# Tuning a nanobody against a MarR family regulator

The target is a MarR family transcriptional regulator from Burkholderiales, possibly just one domain of it. The site spans a helical surface and a neighbouring strand and loop.

Target sequence: MKEAFIRFLNLKNTLAIKADWLDLTSMQLLEICMVRSDAGQRLTITEAMGLTHVASPATIHRKLFQLLDAGYVTFEYESNNRRTKYLTPTAKSDEHFAKLGTLLLQSAT

Starting nanobody: QVQLVESGGGLAKPGGSLRLSCVATGTIFKLNFMGWYRQAPGKDRELVAEIATGGAINYADSVKGRFTISRDDAKNAVYLQMSDLKSEDTAVYYCNILEFTVVGGRPAEFDYWGQGTRVTVSS

Numbering is sequential along each chain, not an antibody scheme. Every structure and outcome here is computed; nothing has been measured. Each trial modifies the baseline, meaning the best design so far. Substitutions always belong to the binder, and when several arrive together, their individual effects are uncertain.

## Trial 1

F to D at position 29, K to I at 30 and L to N at 98 give a better predicted binder. D29 hydrogen-bonds to target H61, where phenylalanine had no steady contact, and I30 settles against target F65. In CDR3, N98 replaces leucine's nonpolar contact with a hydrogen bond to target K85, plausibly a better match for an amine. All three enter the baseline.

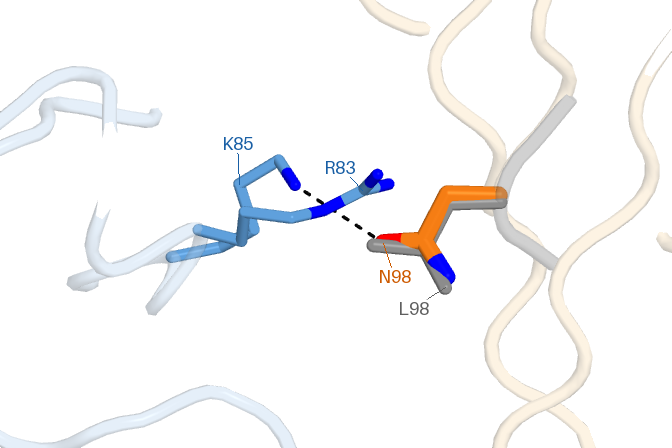
L to N at 98 near target R83 and K85, with the old side chain gray, the new orange and target residues blue. These views use one predicted model apiece and draw its polar contacts as dashes; the text follows the consensus of the predictions, so the two can differ.

## Trial 2

D to E at position 29 with G to P at 105 is a probable impairment. The longer acid loses the hydrogen bond to target H61, suggesting that reach matters as well as charge. Like glycine, P105 only grazes target P57.

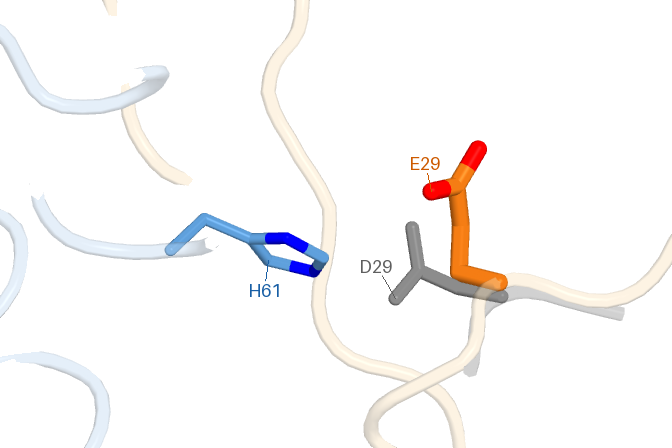
D to E at 29 near target H61.

## Trial 3

After I to F at position 30 and F to Y at 33, predicted affinity is sharply reduced. F30 still meets target F65. In CDR1, F33 lies against target I45, F75, Y77 and K85; tyrosine gains a hydrogen bond to the target's E76 backbone but loses I45 and Y77. That may be a poor trade in a largely hydrophobic patch.

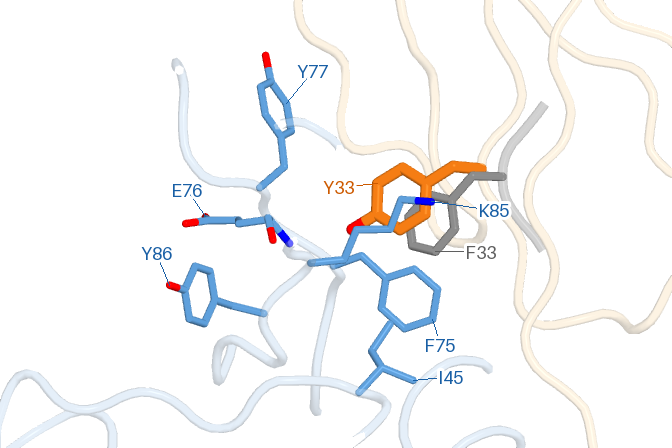
F to Y at 33 among target I45, F75, E76, Y77 and K85.

## Trial 4

The sequence with F to Q at position 33 and V to T at 102 is predicted to bind more loosely. T102 keeps valine's contact with target P57. Q33 gives up target I45 and Y77, perhaps because a flexible amide cannot replace a broad nonpolar ring.

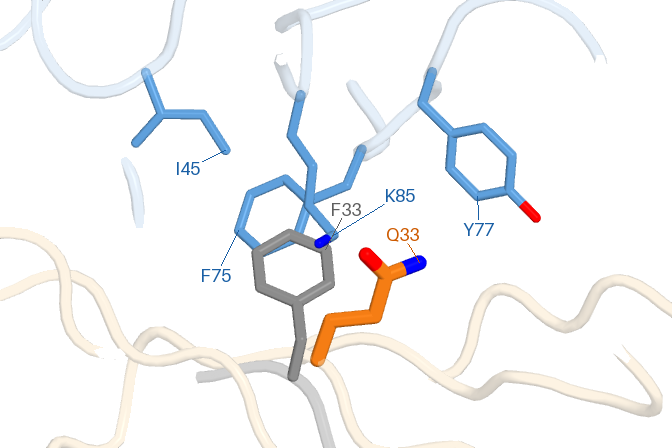
F to Q at 33 among target I45, F75, Y77 and K85.

## Trial 5

Carrying L to S at position 31 and E to L at 109, the modelled complex appears less stable. The binder docks differently: residue 31 leaves target H61 and F75 to hydrogen-bond with K85, while residue 109 moves from the fringe of target T46 onto F65. These new contacts apparently fail to compensate for the rearrangement.

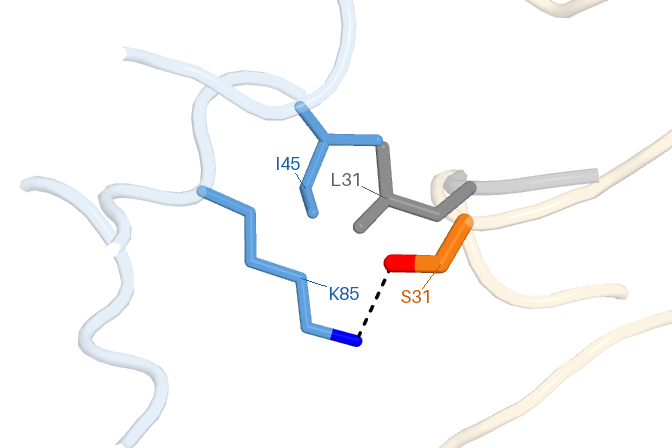
L to S at 31 near target I45 and K85, with the old binder overlaid on the new pose.

## Trial 6

With D to Y at position 29 and N to G at 58, predicted engagement is far worse. Y29 loses the hydrogen bond to target H61, and G58 has no side chain to rest against target Y77. Either loss could contribute.

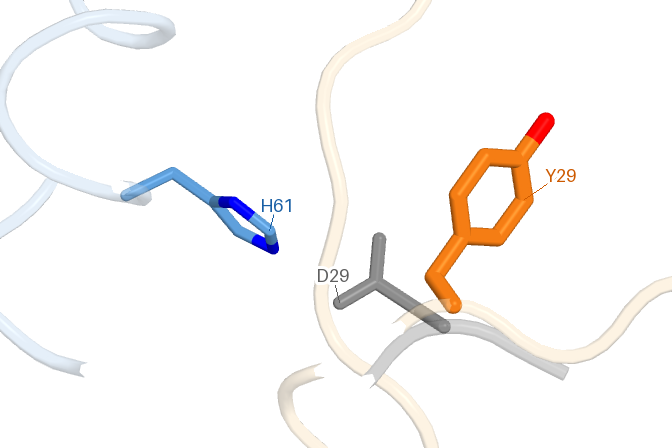
D to Y at 29 near target H61.

## Trial 7

L to M at position 31, F to L at 33 and E to H at 50 make a far poorer predicted binder. No reliable docking emerges, so only the old contacts offer clues. In CDR2, E50 forms a salt bridge with target K85 and a hydrogen bond with Y77. Histidine removes that negative charge just as neighbouring F33 loses its ring.

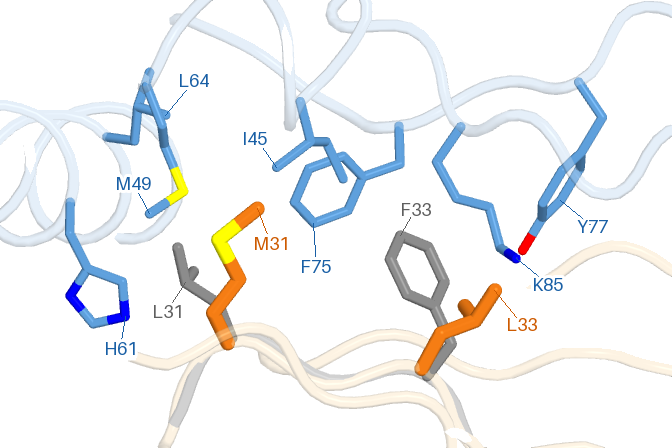
L to M at 31 and F to L at 33, overlaid on the earlier pose near target I45, H61, F75 and K85.

## Trial 8

F to Y at position 100, G to E at 105 and P to L at 107 are a probable major impairment. The binder's placement becomes uncertain. In the baseline's CDR3, F100 contacts target I45 and K85, and P107 contacts M49 and P57. An added hydroxyl or the loss of proline's rigidity might disrupt that fit.

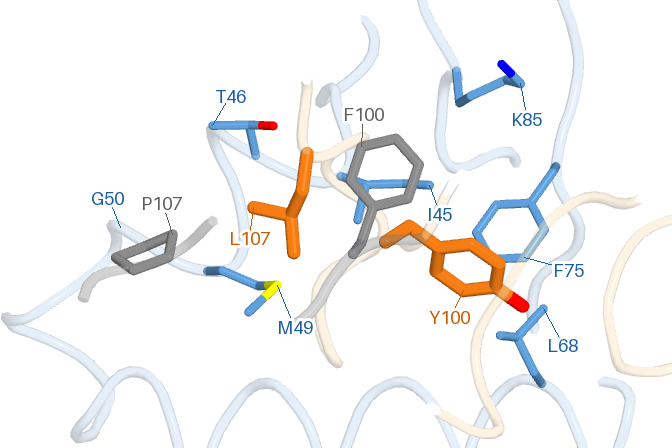
F to Y at 100 and P to L at 107, overlaid on the earlier pose near target I45, M49 and K85.

## Trial 9

Expected affinity falls steeply after D to P at position 29, F to L at 33 and E to I at 109. There is no trustworthy pose. Proline cannot reproduce aspartate's hydrogen bond to target H61, and leucine offers less surface to the patch around target F75.

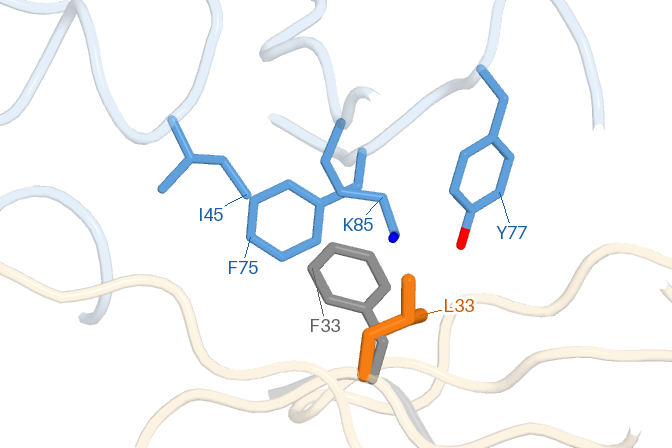
F to L at 33, overlaid on the earlier pose near target I45, F75, Y77 and K85.

## Trial 10

With L to E at position 31 and T to G at 101, the binder is predicted to hold far more loosely. It adopts another pose, where E31 abandons target H61 and F75 for hydrogen bonds to T46 and the K85 backbone. Glycine may also loosen CDR3, although T101 makes only marginal contact.

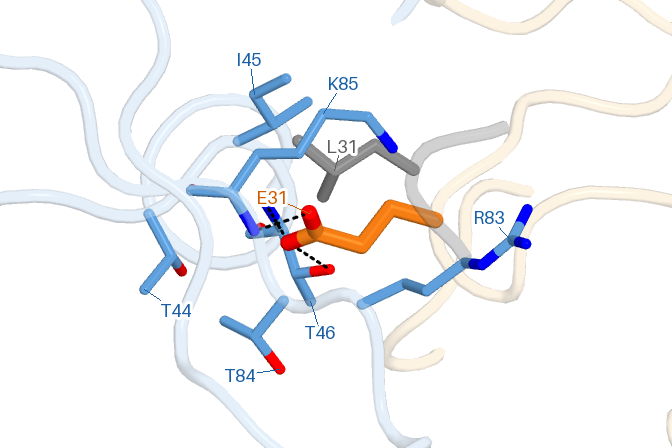
L to E at 31 near target T46, T84 and K85, with the old binder overlaid on the new pose.

## Trial 11

Carrying L to I at position 31 and V to I at 102, the modelled complex looks much less stable. No dependable pose remains. Branching may alter the fit at target H61 and F75, or added bulk may crowd target P57, but the contacts don't explain so large a drop.

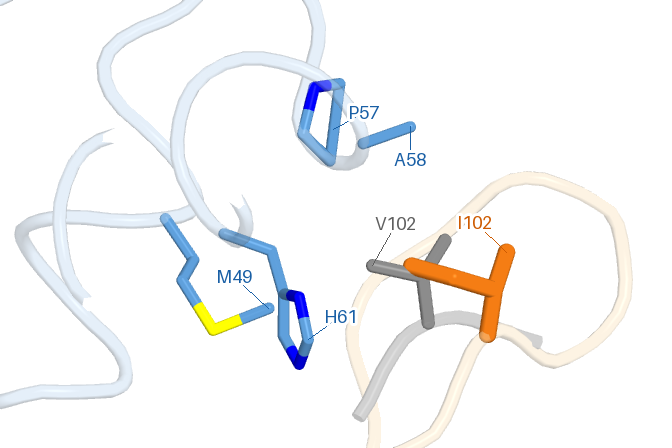
V to I at 102, overlaid on the earlier pose near target M49, P57, A58 and H61.

## Trial 12

F to L at position 33 and N to L at 98 leave predicted engagement far worse, with the docking unresolved. Restoring L98 removes the amide that bonds to target K85, while L33 shrinks the nonpolar surface beside that same lysine.

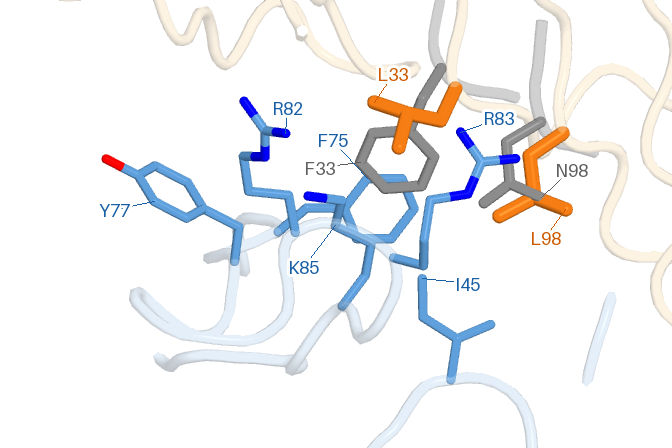
F to L at 33 and N to L at 98 near target I45, F75, Y77 and K85.

## Trial 13

I to V at position 30 and E to W at 50 produce a much poorer predicted binder, with no convincing placement. Valine shortens the side chain facing target F65. Tryptophan seems the bigger disruption, putting a bulky neutral ring where glutamate pairs with target K85 and Y77.

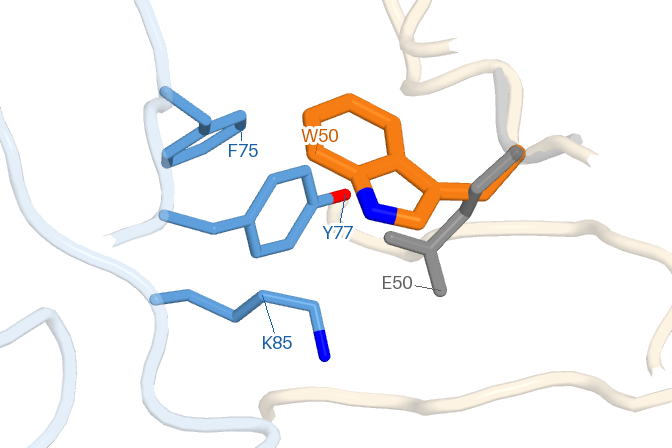
E to W at 50, overlaid on the earlier pose near target F75, Y77 and K85.

## Trial 14

L to N at position 31 with G to R at 55 is a probable improvement. In CDR2, where glycine had no steady contact, R55 forms a salt bridge with target D69 and hydrogen-bonds to its backbone. The pose shifts: N31 meets target F65 instead of H61 and F75, and F33 also reaches F65. The gains seemingly outweigh losing D29's hydrogen bond and I30's contact. Both substitutions join the baseline.

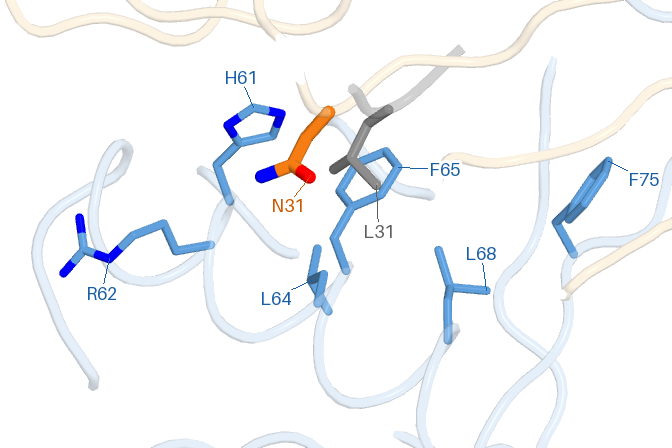
L to N at 31 near target H61, F65 and F75.

## Trial 15

Predicted affinity is greatly reduced by N to D at position 31 and N to F at 58. The pose becomes unreliable. D31 puts a charge where asparagine meets the ring of target F65, and F58 lacks the amide of N58, which now hydrogen-bonds to the target's F75 backbone.

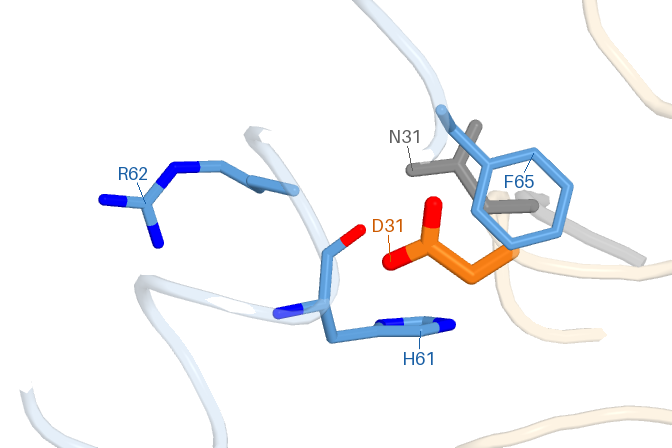
N to D at 31, overlaid on the earlier pose near target H61, R62 and F65.

## Trial 16

The sequence with A to V at position 52 and E to L at 109 is expected to bind much more loosely. It finds no clear pose. A52 sits just off target F65, L68 and F75, so valine may crowd them. E109 only skims target T46 and R83, leaving its role unclear.

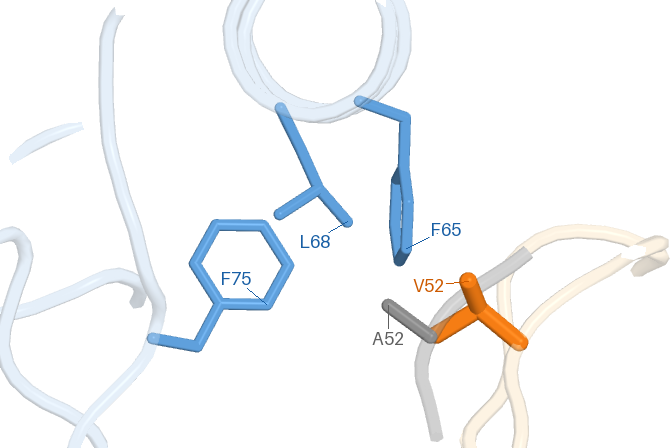
A to V at 52 near target F65, L68 and F75.

## Trial 17

Carrying I to K at position 30 and G to A at 54, the modelled complex appears more stable. Neither new residue steadily touches the target, so the effect is probably indirect. Lysine suits solvent exposure, and alanine may stiffen CDR2. Binder T53 gains a hydrogen bond to the target's L68 backbone, A52 regains target F75, and R55 leaves target D69. Both substitutions enter the baseline.

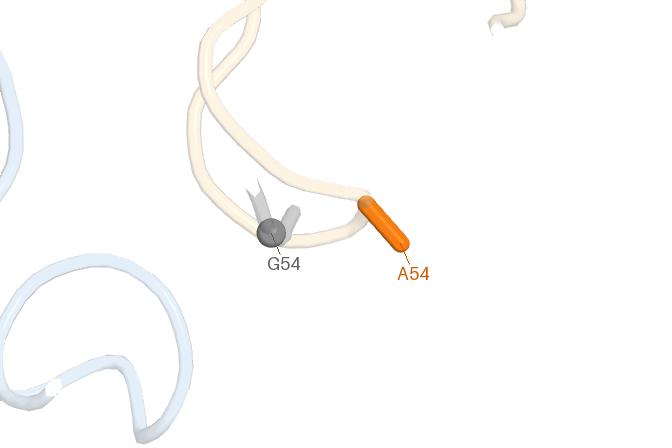
G to A at 54, with the old binder overlaid on the new pose and no target residue close enough to draw.

## Trial 18

With R to A at position 55 and T to F at 101, predicted engagement is about equal, so the baseline stays. Alanine gives up arginine's hydrogen bond to the target's A70 backbone but removes a positive charge near target K92, effects that may cancel. F101, like threonine, only brushes target M49.

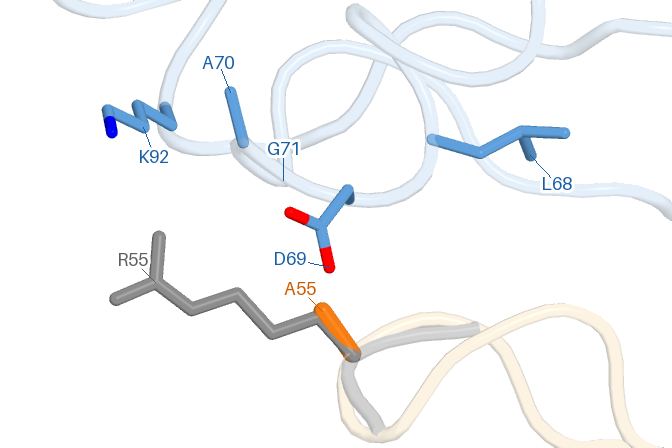
R to A at 55 near target D69, A70, G71 and K92.

## Trial 19

N to L at position 32 and T to F at 53 make a poorer predicted binder. Residue 32 stays peripheral. F53 adds contact with target F65 but loses threonine's hydrogen bond to the target's L68 backbone, suggesting that a small polar group suits this spot better.

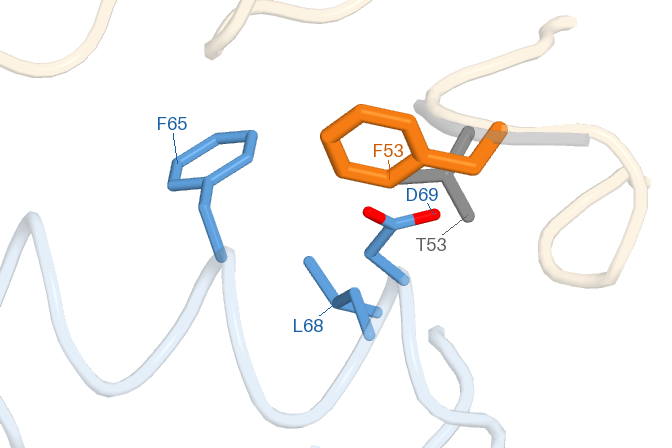
T to F at 53 near target F65, L68 and D69.

## The final design and what the target wants

The best design comes from trial 17. It carries D29, N31, A54, R55 and N98, with position 30 back to lysine. Its modelled interface is confident, and it is predicted to bind far better than the start.

Final sequence: QVQLVESGGGLAKPGGSLRLSCVATGTIDKNNFMGWYRQAPGKDRELVAEIATARAINYADSVKGRFTISRDDAKNAVYLQMSDLKSEDTAVYYCNINEFTVVGGRPAEFDYWGQGTRVTVSS

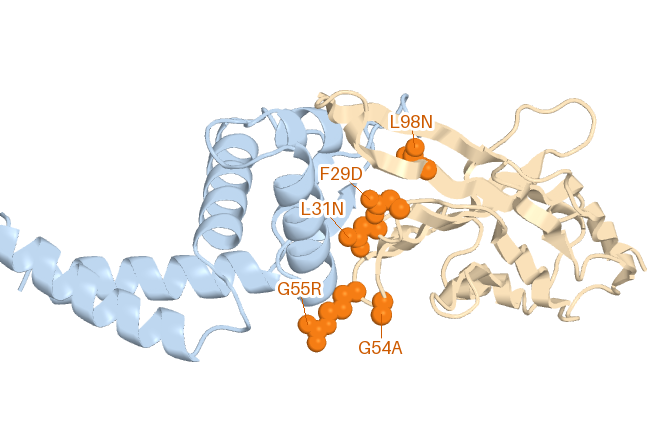
The final complex, with the target pale blue, the binder pale orange and side chains that differ from the start as orange spheres.

The predictions favor a hydrophobic centre with well-placed polar partners. Binder F33 covers target I45, F65, F75 and K85, while F100, V102 and P107 cover the surface around target I45, M49 and P57. Target K85 suits an acid at binder position 50 and an amide at 98.

Binder T53 and N58 supply hydrogen bonds to the target backbone, and D29 and N31 sit against target H61 and F65. Small alanines suit binder positions 52 and 54, whereas arginine at 55 looks dispensable in the final pose.

Since every trial combines substitutions, the warnings are inferences. The predictions argue against replacing binder F33, removing the acid at 50, placing an acid at 31, or adding bulk at 52, 53 and 58.